# Shaping a nanobody against a Chloroflexota nucleotidyltransferase domain

The target, a nucleotidyltransferase domain-containing protein from Chloroflexota: MRGRRVENAPEGNRLLERQTLLEQELRRVVEALRGSGTQLIVLFGSAARGEIAPWSDLDIIVVLDSELSFIKRLGWLYERIQPRVGLDLLAYTPQEFEAIRQRPFIRQAMEEGKVLYEARSNP

The starting nanobody: QVQLQESGGGLVQPGGSLRLSCAASGSSVSDYVMGWYRQPPGKQREWVATILFRGSTYYADSVKGRFAISRDNAKNTVYLQMNDLKPEDTAVYYCNAWDGLTDSWGQGTQVTVSS

Here is the predicted structure of the unmutated complex.
């Protein structure tokens, strides 16, 4: 393991460390969620906008097949991910996502968001 | 079903501040994506602010930096702190609870910003 070396301005040191941690966690989350039934994973919020602070967390929308209710689905996903940083997760089935994609908050999140994973399956 | 009651609206001068409250009953605010919307006179209802399950907050561009949404789970209440108010902020303000699929709405509280 390579040790961290931070030689930027004082505030830049903590921000670089946080950015590296968030990037590592994003890769891990994508791998935990990829596979059969996951169609889309989008990062949004401050991390997607590049507005990283030392306390920044991840905000993620995932679209996946699920027979669980919205709340139970979140619990199941948190168990699978075992997040190492703060994580706000919105998890929709494809049908739910189509019904809610025009909500202003969701539109803003998707417009500023970065696609971390997208399945190539046809709609 | 969650029931929502807004309060704290009123008449205020430009540059002033108000804090709106949204008291919830029947369910915990922590089980919802909570938000504020507003309907200006003669216009469609528009989104103002959202607070996610774990506390991340988001704002419409027109209010960013001036408004702050917050949540007090112990009081089962969501707030909207509105600073540096402008005449364009005049509207009926609605609290919203969204479970990811369906919405619950309050009755609204009037905010009037006038010279």
């Amino acid at each position: 393991m390579r040790g961290r070396r931070v030689e930027n301005a004082p505030e830049g040191n903590r921000l670089l460390e946080r950015q590296t941690l968030l990037e590592q966690e994003l890769r891990r989350v994508v791998e935990a969620l990829r596979g059969s039934g996951t169609q889309l994973i989008v990062l949004f919020g401050s991390a997607a906008r590049g507005e990283i602070a030392p306390w920044s967390d991840l905000d993620i929308i995932v679209v996946l097949d699920s027979e669980l209710s919205f709340i139970k689905r979140l619990g199941w996903l948190y168990e699978r991910i075992q997040p190492r940083v703060g994580l706000d997760l919105l998890a929709y089935t494809p049908q739910e996502f189509e019904a809610i994609r025009q909500r202003p908050f969701i539109r803003q999140a998707m417009e500023e968001g970065k696609v971390l994973y997208e399945a190539r399956s046809n709609p | 079903q969650v029931q929502l009651q807004e309060s704290g609206g009123g008449l205020v001068q430009p540059g002033g501040s108000l804090r709106l409250s949204c008291a919830a009953s029947g369910s915990s605010v922590s089980d919802y994506v909570m938000g504020w919307y507003r309907q200006p006179p003669g216009k469609q209802r528009e989104w103002v602010a959202t607070i996610l399950f774990r506390g991340s907050t988001y704002y419409a561009d027109s209010v960013k930096g001036r408004f702050a949404i917050s949540r007090d789970n112990a009081k089962n209440t969501v707030y909207l702190q509105m600073n540096d108010l402008k005449p364009e902020d005049t509207a009926v303000y609605y609290c919203n609870a969204w479970d990811g699929l369906t919405d619950s709405w309050g009755q609204g509280t009037q905010v009037t910003v006038s010279s």

The site on the target combined hydrophobic residues, including Phe44, Phe70, Leu90, Tyr92 and Phe105, with the acidic pair Asp59 and Asp88. The nanobody approached it mainly through its CDR2 and CDR3 loops. Residue numbers run sequentially along each chain, without an antibody numbering scheme.

All structures and outcomes here came from computation, with nothing measured in an assay. Each variant was built on the running best, initially the starting nanobody, and compared with it.

## The CDR2 and CDR3 side chains

With arginine in place of Leu52 and glutamine in place of Trp98, predicted binding strength seemed far lower than for the running best. Leu52 had nestled against target Phe44, Asp88, Leu90 and Phe105, and Trp98 against target Tyr92, Ile100, Arg103 and Ile106. Polar replacements probably suited these largely hydrophobic patches poorly, but no reliable pose emerged to show how.

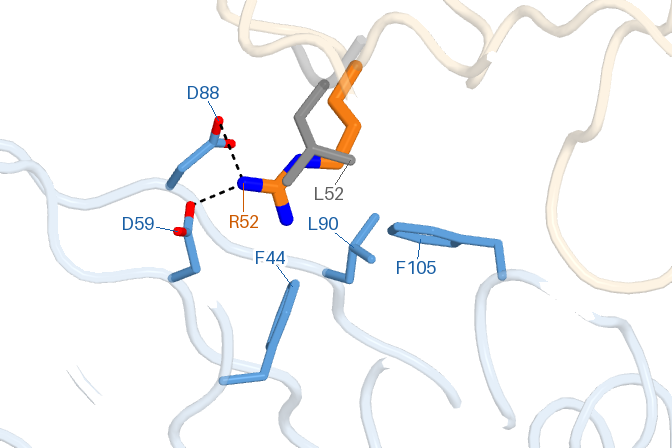
Arginine (orange) in place of Leu52 (gray), with target Phe44, Asp59, Asp88, Leu90 and Phe105 in blue. The close-ups each come from a single predicted structure, whose polar contacts are dashed; only those that persist from model to model count as bonds in the text.

The variant with lysine in place of Leu52, modelled with the target, was seemingly a far weaker binder. Lysine formed a salt bridge to target Asp59 but gave up leucine's contacts with target Phe44, Leu90 and Phe105. The charge pair apparently could not repay that lost packing.

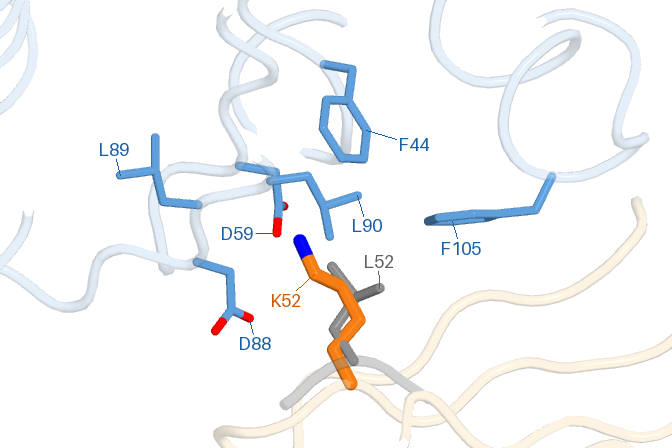
Lysine in place of Leu52, among target Phe44, Asp59, Asp88, Leu90 and Phe105.

Alanine in place of Leu101 made about no difference to predicted complex formation and was not kept. Leucine had rested against target Glu96, whereas alanine found no lasting partner, suggesting that this contact was dispensable.

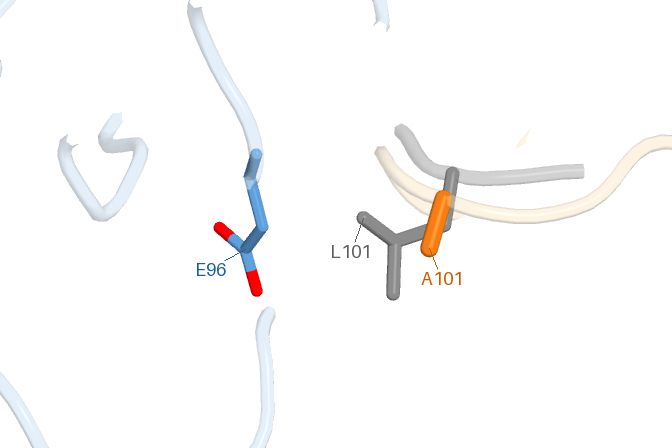
Alanine in place of Leu101, with target Glu96.

With lysine in place of Asp99 and isoleucine in place of Gly100, computed binding strength was far lower. Both original residues had grazed target Phe70, and the glycine also brushed target Tyr92 and Ile100. The variant could not be placed with confidence, so charge reversal and added bulk both remained possible causes.

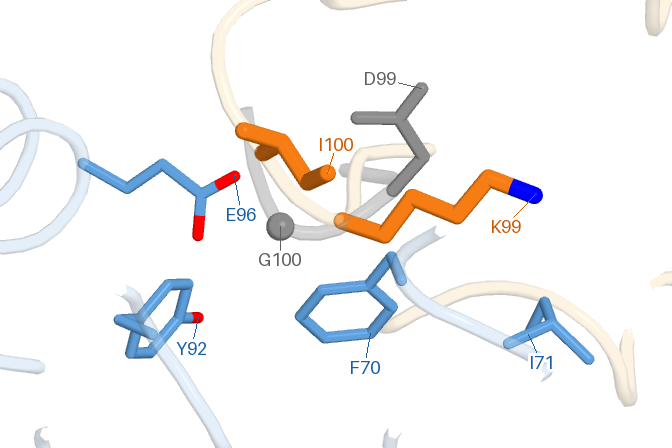
Lysine in place of Asp99 and isoleucine in place of Gly100, with target Phe70, Ile71, Tyr92 and Glu96.

## Beside the target's two aspartates

The variant with threonine in place of Ser56 and asparagine in place of Asp99 was modelled as a weaker binder. Serine had hydrogen-bonded to target Asp59 and Asp88, and threonine kept only the Asp59 bond. Asparagine, like the aspartate before it, hardly met target Phe70. The missing bond was a plausible cause, though the edits were not tested separately.

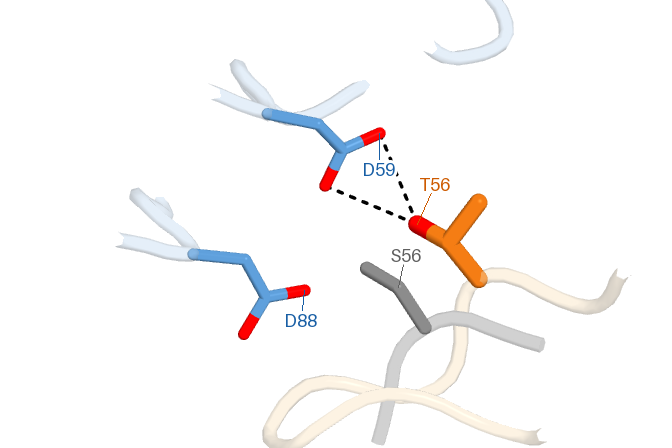
Threonine in place of Ser56, with target Asp59 and Asp88.

Lysine in place of Ser56 brought a large loss in predicted complex formation. A salt bridge to target Asp59 replaced serine's bonds to both aspartates, and binder Arg54 lost its backbone hydrogen bond to target Asp88. Despite its complementary charge, lysine was probably too long to let the loop sit as before.

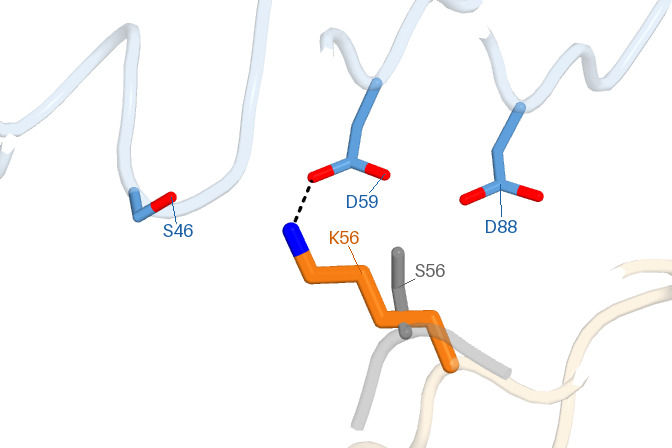
Lysine in place of Ser56, with target Ser46, Asp59 and Asp88.

## Against the target's aromatic rings

With isoleucine in place of Thr50, predicted binding strength seemed level with the running best, which stayed unchanged. Both residues leaned on target Phe105, so threonine's hydroxyl appeared unnecessary there.

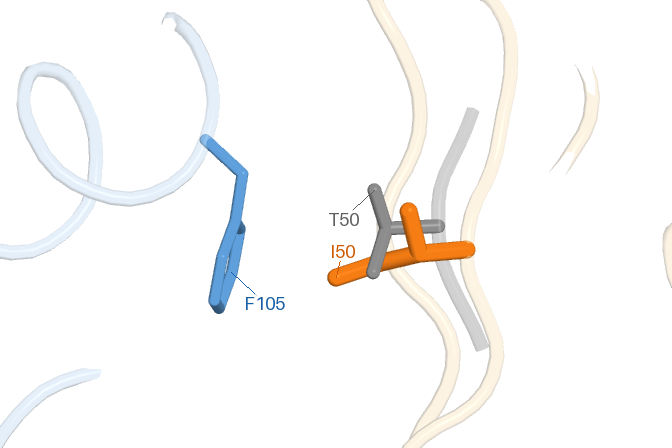
Isoleucine in place of Thr50, with target Phe105.

The variant with glycine in place of Trp98 was a weaker binder in the model. Tryptophan's broad ring had spanned target Tyr92, Ile100, Arg103 and Ile106, while glycine only skimmed target Phe70. Losing that buried surface likely explained the decline.

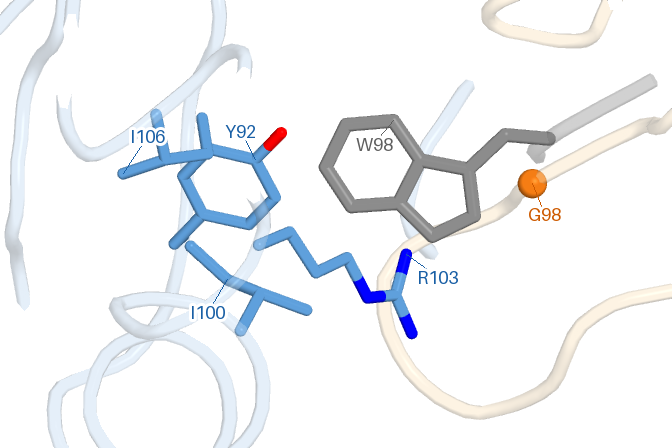
Glycine in place of Trp98, with target Tyr92, Ile100, Arg103 and Ile106.

Aspartate in place of Phe53, together with glutamate in place of Gly100, meant a large loss for computed complex formation. Phe53 had lain against target Phe70, Leu74 and Leu90. New negative charges might have been unwelcome on that oily patch or near target Glu96, but the pose was too uncertain to tell.

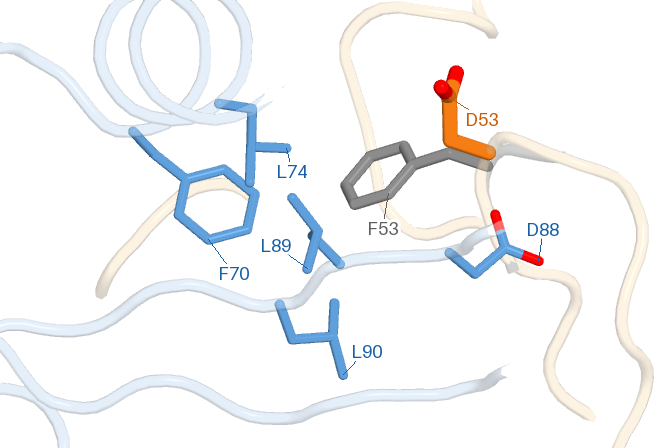
Aspartate in place of Phe53, with target Phe70, Leu74, Asp88 and Leu90.

With tyrosine in place of Phe53 and phenylalanine in place of Leu101, expected binding strength was far lower. Tyrosine kept the old hydrophobic partners and made a backbone hydrogen bond to target Asp88, while the new phenylalanine touched target Phe70 as well as Glu96. These contacts did not explain the drop.

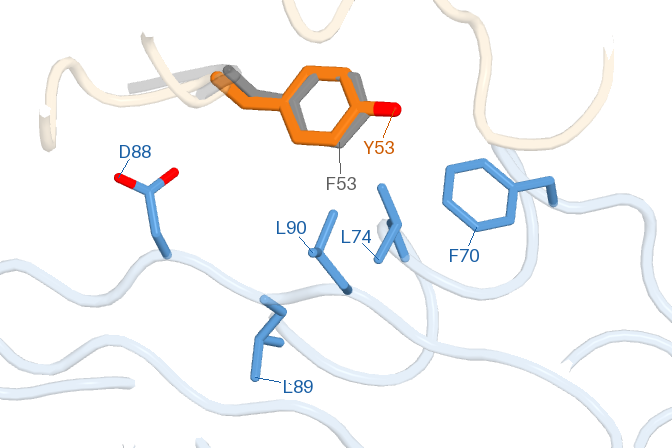
Tyrosine in place of Phe53, with target Phe70, Leu74, Asp88 and Leu90.

## CDR1 at the rim

The variant with leucine in place of Asp31, modelled in the complex, was seemingly a stronger binder and became the running best. Aspartate had only brushed target Ile71, and leucine made no persistent contact, so the contacts offered no explanation. Removing a negative charge near a hydrophobic surface may have helped.

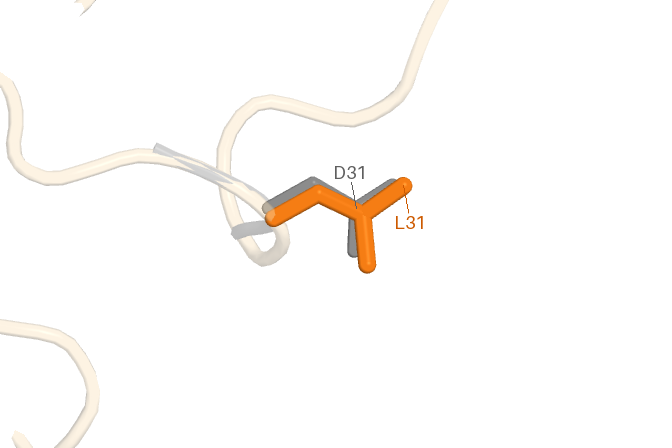
Leucine in place of Asp31, with no target residue close enough to be drawn.

## The loops around target Phe70 and Asp88

With Leu31 carried forward, serine in place of Arg54 and proline in place of Gly100 produced a large loss in predicted complex formation. Arg54 had pressed against target Leu87 and Asp88, hydrogen-bonding to the backbone of the former and, through its own backbone, to the latter. Serine may have been too short to substitute, but there was no dependable pose and the edits came together.

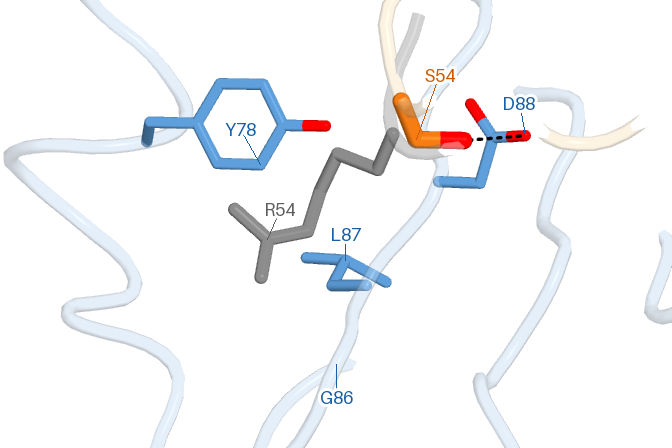
Serine in place of Arg54, with target Tyr78, Gly86, Leu87 and Asp88.

With leucine in place of Phe53 and proline in place of Gly100, predicted binding strength seemed higher, and both edits joined Leu31 in the running best. Leucine kept the contact with target Phe70 and the backbone bond to target Asp88, while letting go of target Leu74 and Leu90. Where glycine had made only glancing contact, proline settled against target Phe70, Tyr92 and Glu96.

Elsewhere, binder Leu31 now reached target Ile71, and binder Gly55 gained a backbone hydrogen bond to target Asp88, although binder Tyr59 lost one to target Gln108. A smaller CDR2 side chain and a stiffer CDR3 may have seated the loops more closely, but neither edit could be credited alone.

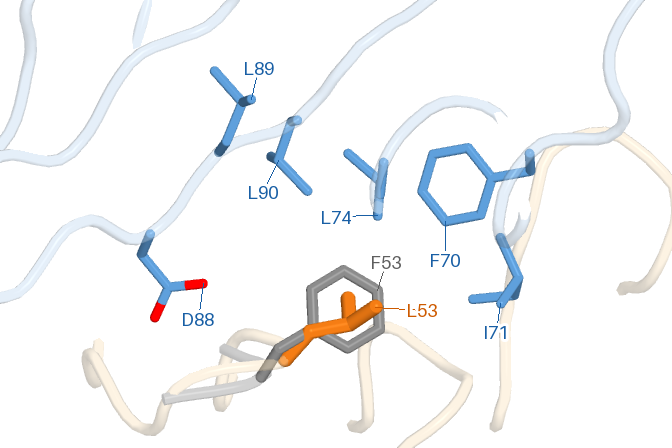
Leucine in place of Phe53, with target Phe70, Ile71, Leu74, Asp88 and Leu90.

The variant with isoleucine in place of Leu53 was modelled as a far weaker binder. It lost both the packing against target Phe70 and the backbone bond to target Asp88, leaving only faint contacts at this position. Since the two residues are equal in size, branching next to the backbone was the likely problem.

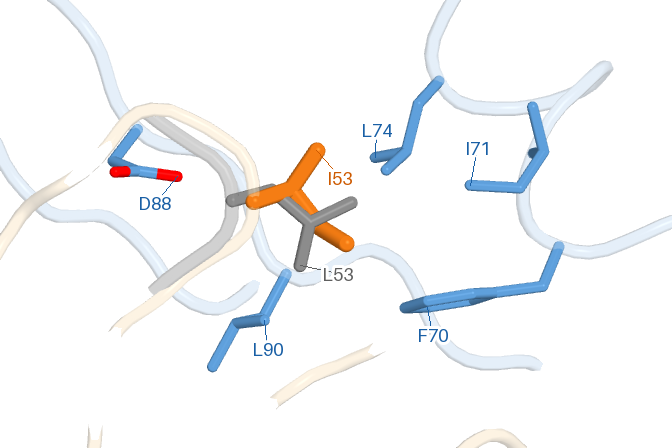
Isoleucine in place of Leu53, with target Phe70, Ile71, Leu74, Asp88 and Leu90.

Phenylalanine in place of both Asp99 and Pro100 led to a large loss in computed complex formation. The rings kept the old partners, with binder Phe99 adding target Ile71 and binder Phe100 a backbone bond to target Tyr92. However, binder Leu31, Leu53 and Arg54 came away from target Ile71, Phe70 and Tyr78, respectively. The bulkier CDR3 seemed to gain its contacts at the other loops' expense.

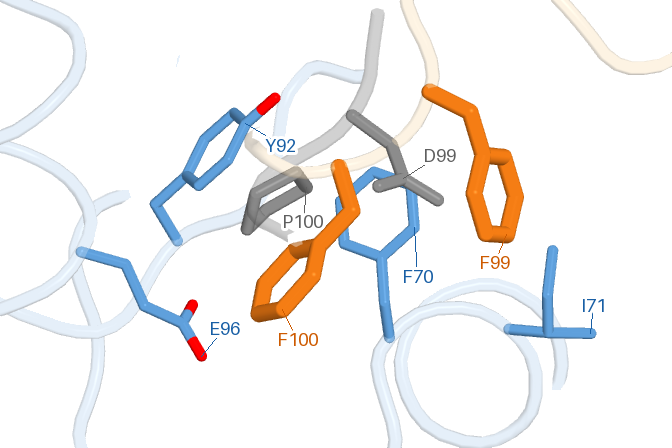
Phenylalanine in place of both Asp99 and Pro100, with target Phe70, Ile71, Tyr92 and Glu96.

With glutamate in place of Leu52, predicted binding strength seemed far lower. Glutamate retained packing only against target Leu90 and put a negative charge beside target Asp88. Binder Arg54 and Gly55 lost their backbone bonds to that aspartate, and binder Ser56 its bond to target Asp59. Taken with the lysine variant, this suggested that the position needed a hydrophobic side chain and tolerated neither charge.

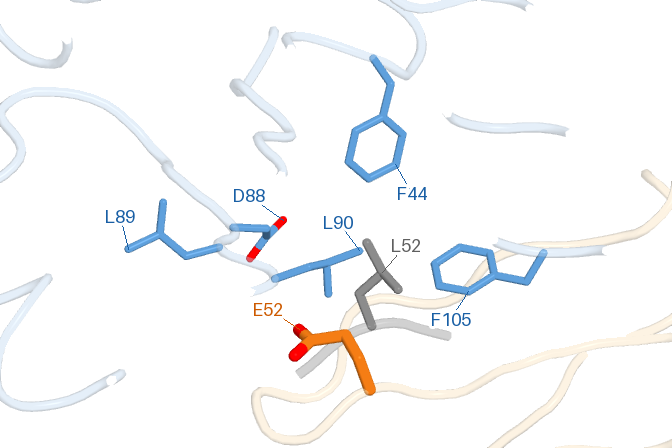
Glutamate in place of Leu52, with target Phe44, Asp88, Leu90 and Phe105.

## The whole interface

The overall best design carried leucine in place of Asp31, leucine in place of Phe53 and proline in place of Gly100, and was predicted to bind far better than the starting nanobody.

Its sequence: QVQLQESGGGLVQPGGSLRLSCAASGSSVSLYVMGWYRQPPGKQREWVATILLRGSTYYADSVKGRFAISRDNAKNTVYLQMNDLKPEDTAVYYCNAWDPLTDSWGQGTQVTVSS

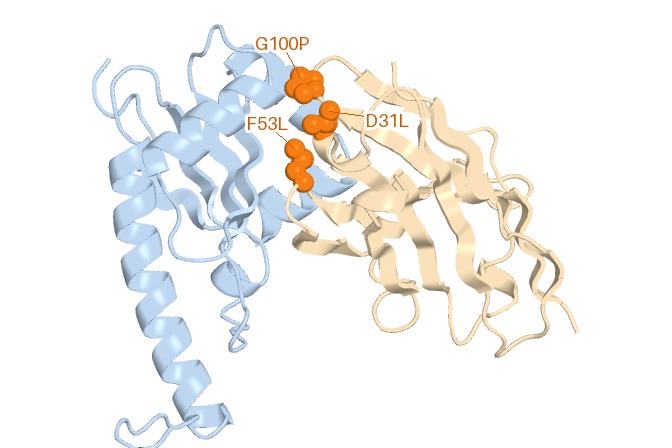
The final complex, with the target in pale blue, the binder in pale orange and the side chains that differ from the start as orange spheres.

In CDR2, the predictions favored a hydrophobic anchor beside a precise hydrogen-bond network. Binder Leu52 covered target Phe44, Leu90 and Phe105. The small binder Ser56 bridged target Asp59 and Asp88, binder Tyr58 also bonded to Asp59, and the backbone of binder residues 53 to 56 held Asp88.

In CDR3, they favored the large aromatic Trp98 against target Tyr92 and Ile100, with binder Asp103 keeping its salt bridge to target Arg103. Binder Leu53 and Pro100 were preferred as a pair around target Phe70, as was leucine at binder position 31 on the rim. Binder positions 50 and 101 tolerated isoleucine and alanine, respectively.

The predictions argued against either charge at binder position 52, isoleucine at 53, a long side chain at 56 and removal of the ring at 98. On the less certain evidence of paired edits, they also discouraged shortening binder Arg54 or crowding positions 99 and 100 with bulky side chains.